The target is the EpsE protein from Weissella.

Target sequence: MTQEPLVTVAVLSPNLEGYIGHSLKTVNKQTYRNMDIVILDDASTDDTLTEINHWVARDDRMRLIKNNKRRGVAAMRNRALKEISR

Starting antibody Fv, with heavy (HC) and light (LC) chains each numbered sequentially: VH: QVQLVESGPEMRKPGESLKISCKTSGYSFKVYWIAWVRQLPGKGLQWMGIIFPYDSETRYHPSVQGHVTMSTDSSLTTAYLQWSSLKASDTGIYYCARFNLDDDEGNGFDSWGQGTLVTVSS VL: DIQLTQSPDSLAVSLGERATINCKSSQSLLYGNIPNRNLAWYQHKSGQPPKLLFFWASRRASGVSDRFSGSGSGTDFTLTIDNLQAEDVALYYCQHRSNGYFNFGQGTKLEIK

Structure prediction before any mutation:
Amino acid sequence: MTQEPLVTVAVLSPNLEGYIGHSLKTVNKQTYRNMDIVILDDASTDDTLTEINHWVARDDRMRLIKNNKRRGVAAMRNRALKEISR
Amino acid sequence: QVQLVESGPEMRKPGESLKISCKTSGYSFKVYWIAWVRQLPGKGLQWMGIIFPYDSETRYHPSVQGHVTMSTDSSLTTAYLQWSSLKASDTGIYYCARFNLDDDEGNGFDSWGQGTLVTVSS
Amino acid sequence: DIQLTQSPDSLAVSLGERATINCKSSQSLLYGNIPNRNLAWYQHKSGQPPKLLFFWASRRASGVSDRFSGSGSGTDFTLTIDNLQAEDVALYYCQHRSNGYFNFGQGTKLEIK
């Protein structure tokens, strides 16, 4: 256990090529280290998943949940809430 | 179907160079990290390193850092492992594997090549 | 640097009985209240590539028999094979991932008595 409380951060994505990598880099560099970073990808068709997989392999705090088909914003929010309450 | 097909068995002498290959198919090559894992005689599985085909970023196990080089060729959807100077202690079986990061479906090395036997002896 | 130590190094178990393989990590693999994210089990049969059995210590990979179970948390993890079959003869490895680096345990050889 760390000396800081665990903070869960959900990152919701479809089609954030060029942006998601920067967002994950920013999260990686946060001075607050005790984070659970859940990245939810709603069937991206661009390089979004490539950028996510680049980071998730290199940061133990990051984990990916991807949909094979687009589920929409409401479904993504509901899944995020489920993961935050874990 | 996801498939990784490795190059055939190799016989070499100490000091010689070698490059073995791992041809992939059935998925988007640039999206997934590819690892190399070896089994030396009388030893267990040892992770050697992992490479990201999109930008060639790598991680090497310290025991092989500087001794081997991993690379990829995206036009051939192929990963490579190479030595500039083999040692007898490199004799073993070398596997490539795809790293799947989907927490719902699998999080680990879910697809493997068949293995390449490398024999290094005088 | 996290080290994984398996026990026993080898075991022989009669057909139909239970095999138990342990894996101990040098540091806790808990991440806040989320256990065991980076602990996996692999089966390596002679003449075949390794096969993923479990990830997150206890989540069964596709195509893995109900006879297998993974459990444990923190530093102590267990792979259990119930109703042992001849086809289960293999080497078994635990593995962890940390920030893009991977390590296997030393392996456990399972044989039929």

Binding was never measured; all structures and effects described here come from computational prediction.

Trial 1 combines HC E57S and LC I34L, and predicted recognition of the target is far poorer than in the starting design. HC E57 in CDR-H2 had hydrogen-bonded to target H54 and formed a salt bridge with R58, while LC I34 in CDR-L1 lay against target D36. The variant cannot be placed reliably, so its contacts are unknown and neither swap can be singled out.

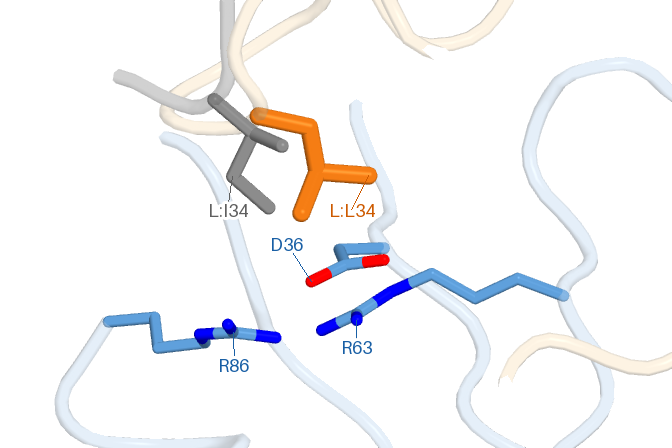
LC I34L overlaid on the earlier pose near target D36, R63 and R86, with the old side chain gray, the new one orange and the target blue. Throughout, dashed lines are the polar contacts of just the one model drawn; the description keeps to bonds found in a majority of the models.

Trial 2 pairs HC F52Q with HC D102G, and predicted affinity decreases. The CDR-H2 phenylalanine had covered target T50, N53 and H54, which glutamine only grazes. In CDR-H3, glycine trades a salt bridge with target K66 for hydrogen bonds through its backbone. HC W33 and E57 also lose contacts with target H54, suggesting a looser hold on that helix.

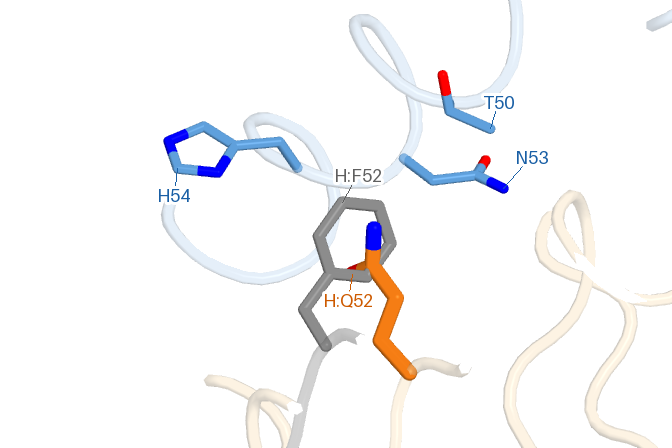
HC F52Q beside target T50, N53 and H54.

Trial 3 makes HC Y32Q in CDR-H1, which according to the structural model decreases binding. Tyrosine only brushed target N53 and K66, and glutamine makes no lasting contact. The pose nevertheless shifts, with some new contacts but without the salt bridge from HC K30 to target D47. The ring may therefore support the loop's position.

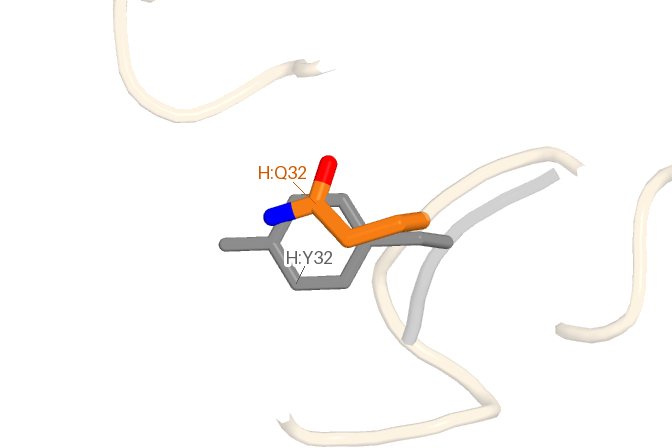
HC Y32Q, with the old binder overlaid on the new pose and no target residue near enough to draw.

Trial 4 makes LC N38R in CDR-L1, and predicted recognition improves over the incumbent. Asparagine scarcely reached target D60, whereas the longer, positive arginine lies against it and forms a salt bridge, the likely source of the gain. LC S98 gives up its hydrogen bond to that aspartate, and HC E105 gains a salt bridge with target K66. This variant becomes the incumbent.

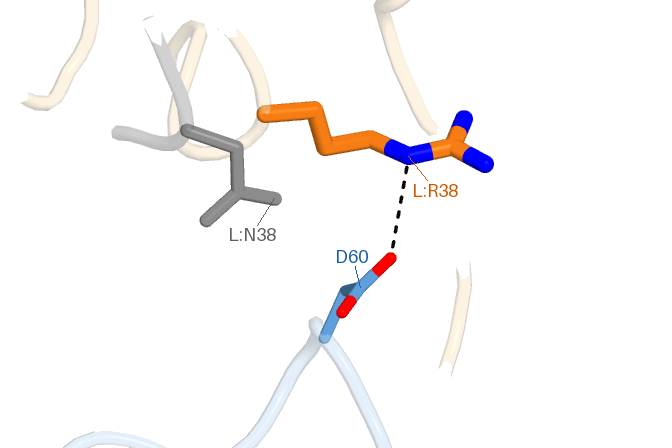
LC N38R beside target D60.

Trial 5 combines HC K30Y and HC F52S, and predicted affinity falls sharply. Tyrosine in CDR-H1 cannot keep the lysine's salt bridge with target D47 and only grazes T50. Serine loses the phenylalanine's packing on target T50, N53 and H54. A charge pair and an aromatic surface go together, so their shares of the loss are unresolved.

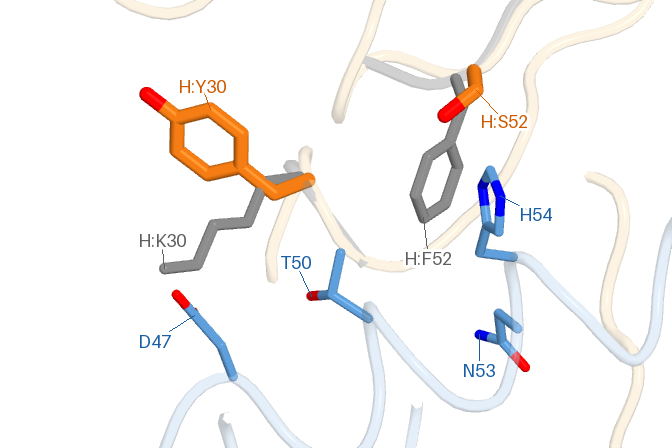
HC F52S and HC K30Y with target D47, T50, N53 and H54.

Trial 6 makes HC Y32A, which the model predicts will greatly reduce binding. Alanine loses the tyrosine's faint contacts, and packing also disappears between HC V31 and target L49 and between HC F99 and target A57. As with glutamine, the ring's main role appears to be holding neighboring residues in place.

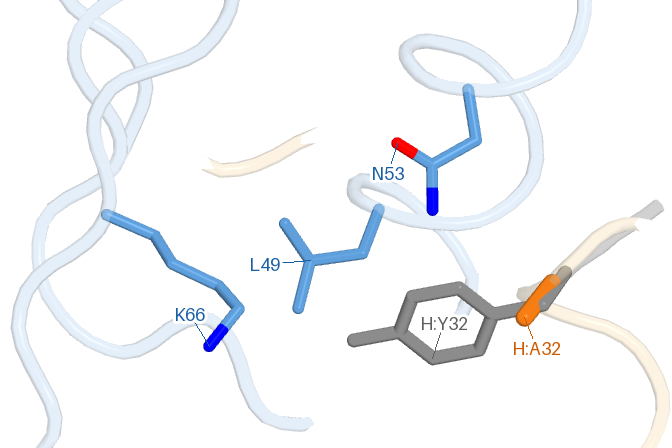
HC Y32A near target L49, N53 and K66.

Trial 7 makes LC Y31P in CDR-L1, and predicted recognition is about equal to the incumbent's. Tyrosine had rested on target R33 and R61; proline only brushes target M1, while LC N33 gains contact with target N34. The tyrosine's packing seems replaceable, but the swap is not kept.

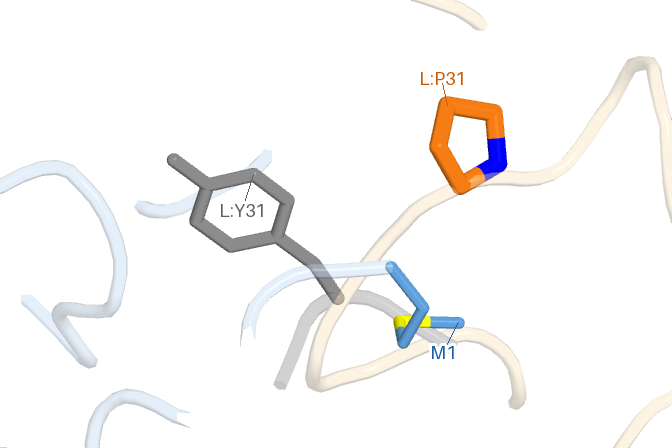
LC Y31P near target M1, with the old binder overlaid on the new pose.

Trial 8 pairs HC R59W with HC D103Y, and computed affinity decreases. Tryptophan in CDR-H2 keeps contact with target R58 and removes a close pairing of positive charges. Tyrosine in CDR-H3 retains the backbone hydrogen bond with target L64 but replaces a salt bridge to R63 with hydrogen bonds to R63 and R86. These changes look reasonable locally, so losses elsewhere, including the salt bridge from HC E105 to target K66, may matter more.

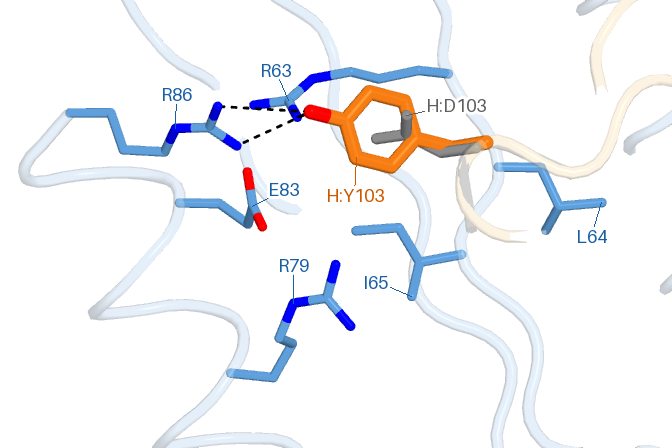
HC D103Y among target R63, L64, I65, R79, E83 and R86.

Trial 9 combines HC F52Y and HC F99Y, and according to the model binding decreases greatly. HC Y52 keeps the ring's packing and adds a hydrogen bond to the backbone of target T50, but HC Y99 in CDR-H3 loses contact with target A57. HC W33 and R59 both leave target R58, suggesting that one or both added hydroxyls disturb the fit along the helix.

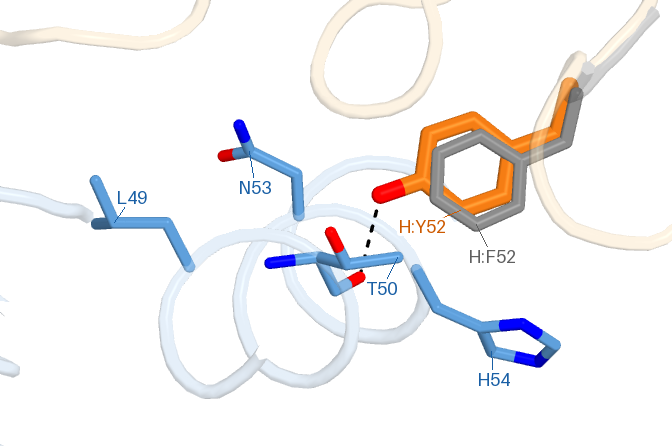
HC F52Y beside target L49, T50, N53 and H54.

Trial 10 makes HC D55T in CDR-H2, and predicted recognition is much poorer than in the incumbent. Aspartate had hydrogen-bonded to target H54, whereas the neutral, branched threonine finds no stable partner. Packing by HC D102 on target K66 and by LC W56 on target R63 also goes. The carboxylate probably helps fix the whole binding orientation.

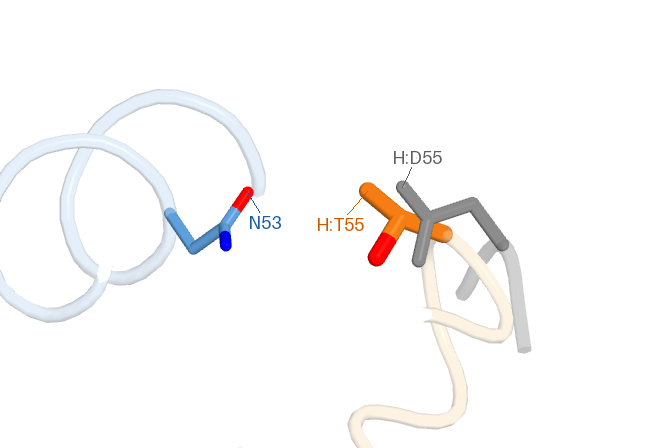
HC D55T near target N53, with the old binder overlaid on the new pose.

Trial 11 makes HC D103I, and predicted affinity increases. Isoleucine gives up the salt bridge with target R63 but keeps the backbone hydrogen bond with L64 and the packing on I65. HC D102 also exchanges its salt bridge with target K66 for a hydrogen bond to that residue's backbone. A branched hydrophobic side chain favors an extended backbone and plausibly suits this target strand. The variant, which also carries LC N38R, becomes the incumbent.

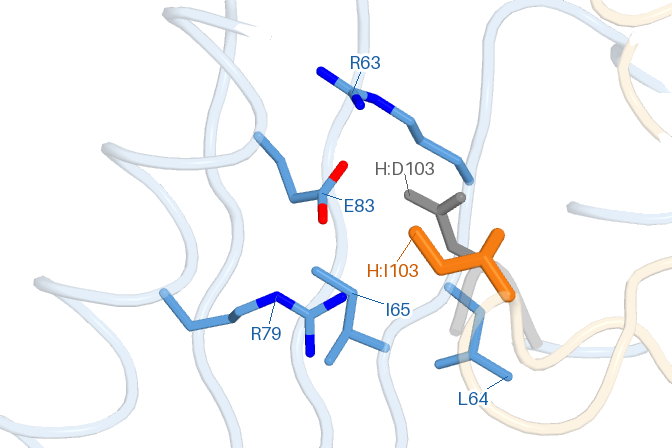
HC D103I among target R63, L64, I65, R79 and E83.

Trial 12 makes HC F52Y alone, which the model expects to decrease binding. Tyrosine again keeps the packing and hydrogen-bonds to the backbone of target T50, but HC R59 loses contact with target R58 and HC F99 with target A57. The extra bond apparently does not compensate for the altered fit.

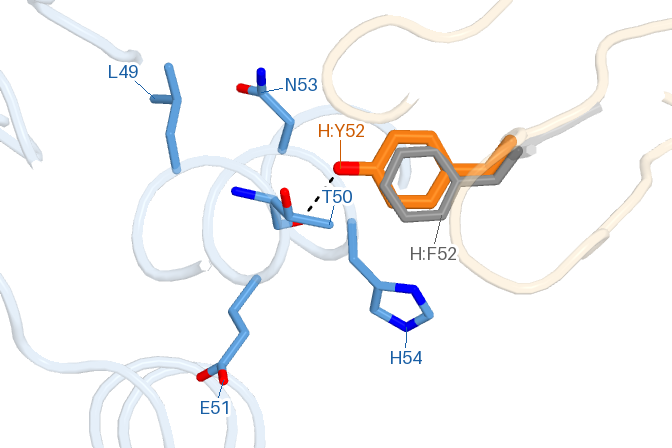
HC F52Y beside target L49, T50, E51, N53 and H54.

Trial 13 makes HC D102R, and predicted recognition is far poorer than in the incumbent. Arginine lies against target L64 and K66 and hydrogen-bonds to N68, replacing the aspartate's bond to the K66 backbone. The salt bridges from HC D104 to target R79 and from HC E105 to target K66 both break. A positive charge beside the target lysine likely unsettles this acidic loop.

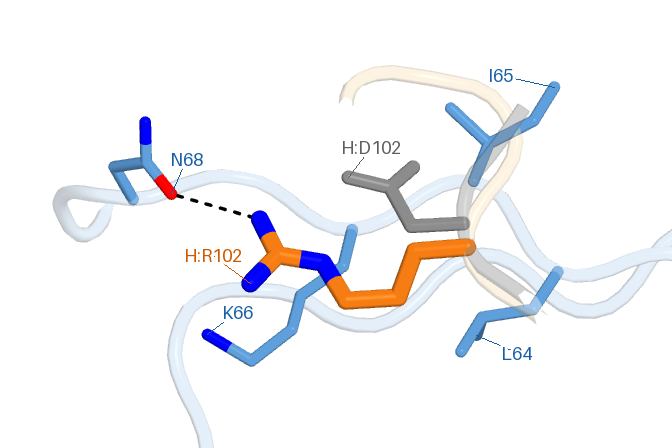
HC D102R beside target L64, I65, K66 and N68.

Trial 14 pairs HC V31A with LC P35L, and predicted affinity is roughly maintained. Alanine in CDR-H1 keeps the contact with target T50 and the backbone hydrogen bond to N53. It no longer reaches target L49, but HC Y32 now does, perhaps compensating. LC position 35 has no persistent target contact as either residue. Neither swap is kept.

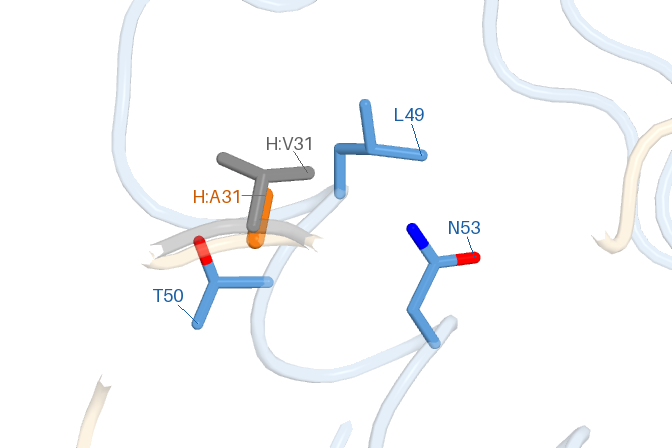
HC V31A beside target L49, T50 and N53.

Trial 15 makes HC I103P, and according to the model binding decreases. Proline only grazes target L64, losing both the backbone hydrogen bond there and the packing on I65. The flanking HC D102 and D104 lose bonds to target K66 and R79. Proline has no backbone NH and restricts the chain, which probably prevents pairing with the strand.

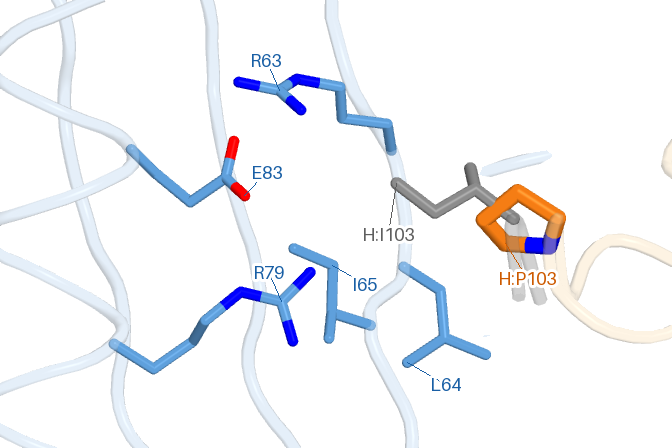
HC I103P among target R63, L64, I65, R79 and E83.

Trial 16 makes HC E57L, and predicted recognition is much poorer than in the incumbent. Glutamate had packed against target H54 and R58, with a hydrogen bond to the first and a salt bridge to the second. Leucine offers similar bulk but neither polar interaction, and the model finds no dependable pose.

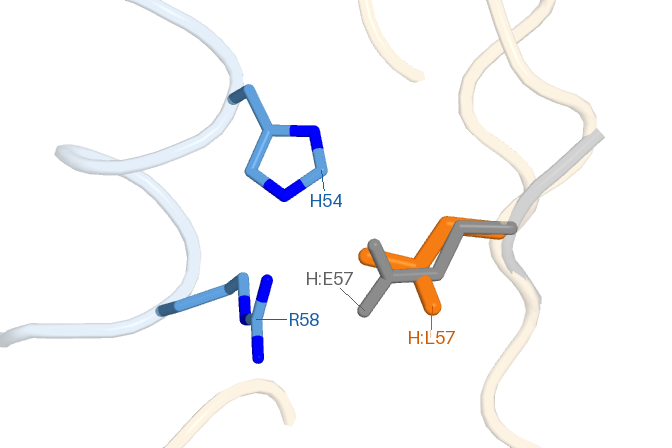
HC E57L with target H54 and R58.

Trial 17 makes HC E57T, and predicted affinity drops steeply. Threonine can hydrogen-bond but is short and uncharged, and the pose is again uncertain. Together with the leucine result, this suggests that target H54 and R58 call for glutamate's charge and reach.

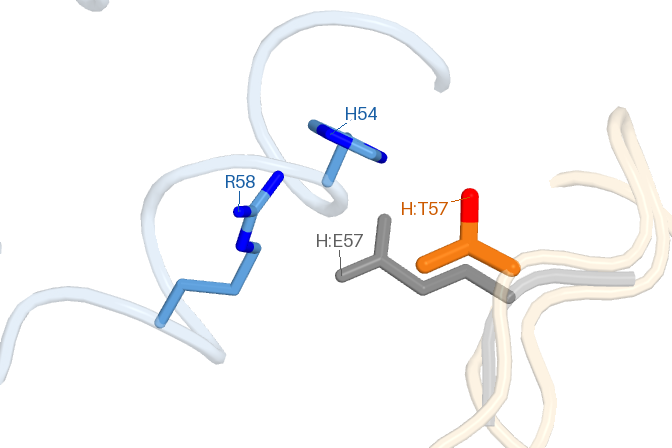
HC E57T with target H54 and R58.

Trial 18 combines HC D102Y and LC G32S, which the model predicts will increase binding. Aspartate had contacted target K66; tyrosine spans target L49, L64 and K66 and hydrogen-bonds to N53, linking helix and strand without adding positive charge. In CDR-L1, serine hydrogen-bonds to target N34, which glycine only brushed. A few contacts go, including the backbone bond from HC V31 to target N53. Either swap may supply the gain, and both are kept.

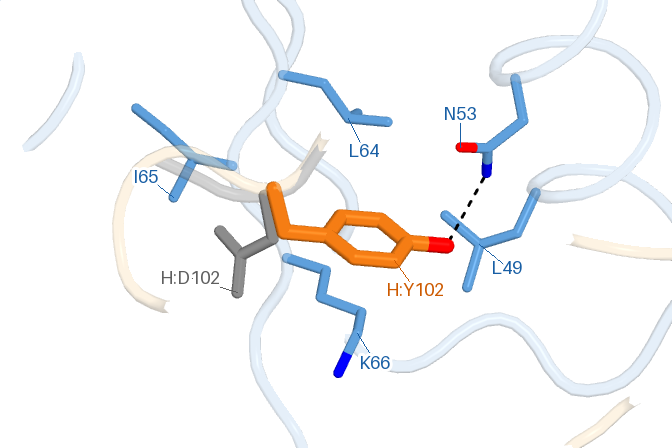
HC D102Y among target L49, N53, L64, I65 and K66.

The best design overall carries LC N38R, LC G32S, HC D103I and HC D102Y. It is predicted to bind far better than the starting design, and its interface is modelled with confidence.

Final sequence: VH: QVQLVESGPEMRKPGESLKISCKTSGYSFKVYWIAWVRQLPGKGLQWMGIIFPYDSETRYHPSVQGHVTMSTDSSLTTAYLQWSSLKASDTGIYYCARFNLYIDEGNGFDSWGQGTLVTVSS VL: DIQLTQSPDSLAVSLGERATINCKSSQSLLYSNIPNRRLAWYQHKSGQPPKLLFFWASRRASGVSDRFSGSGSGTDFTLTIDNLQAEDVALYYCQHRSNGYFNFGQGTKLEIK

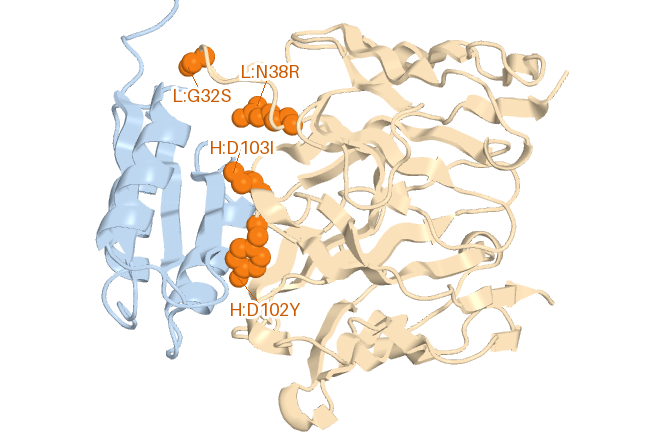
The final complex, with the target pale blue, the binder pale orange and the side chains that differ from the start as orange spheres.

The predictions favor a binder that holds both the target helix from L49 to R58 and the strand from R63 to K66. On the helix, they favor carboxylates at HC 55 and 57 facing target H54 and R58, and phenylalanine at HC 52 over target T50, N53 and H54. HC W33 and L101 pack alongside, though neither was varied, and tyrosine at HC 32 appears to provide support.

Along the strand, the predictions favor isoleucine at HC 103, with its backbone bonded to target L64, while HC D104 and E105 pair with target R79 and K66. Target D60 is best met by arginine at LC 38. Tyrosine at HC 102 and serine at LC 32 are supported only as a pair, and LC 31, LC 35 and HC 31 look more tolerant. The predictions argue against removing the CDR-H2 carboxylates, losing the ring at HC 32, replacing HC F52 even with tyrosine, and placing arginine at HC 102 or proline at HC 103.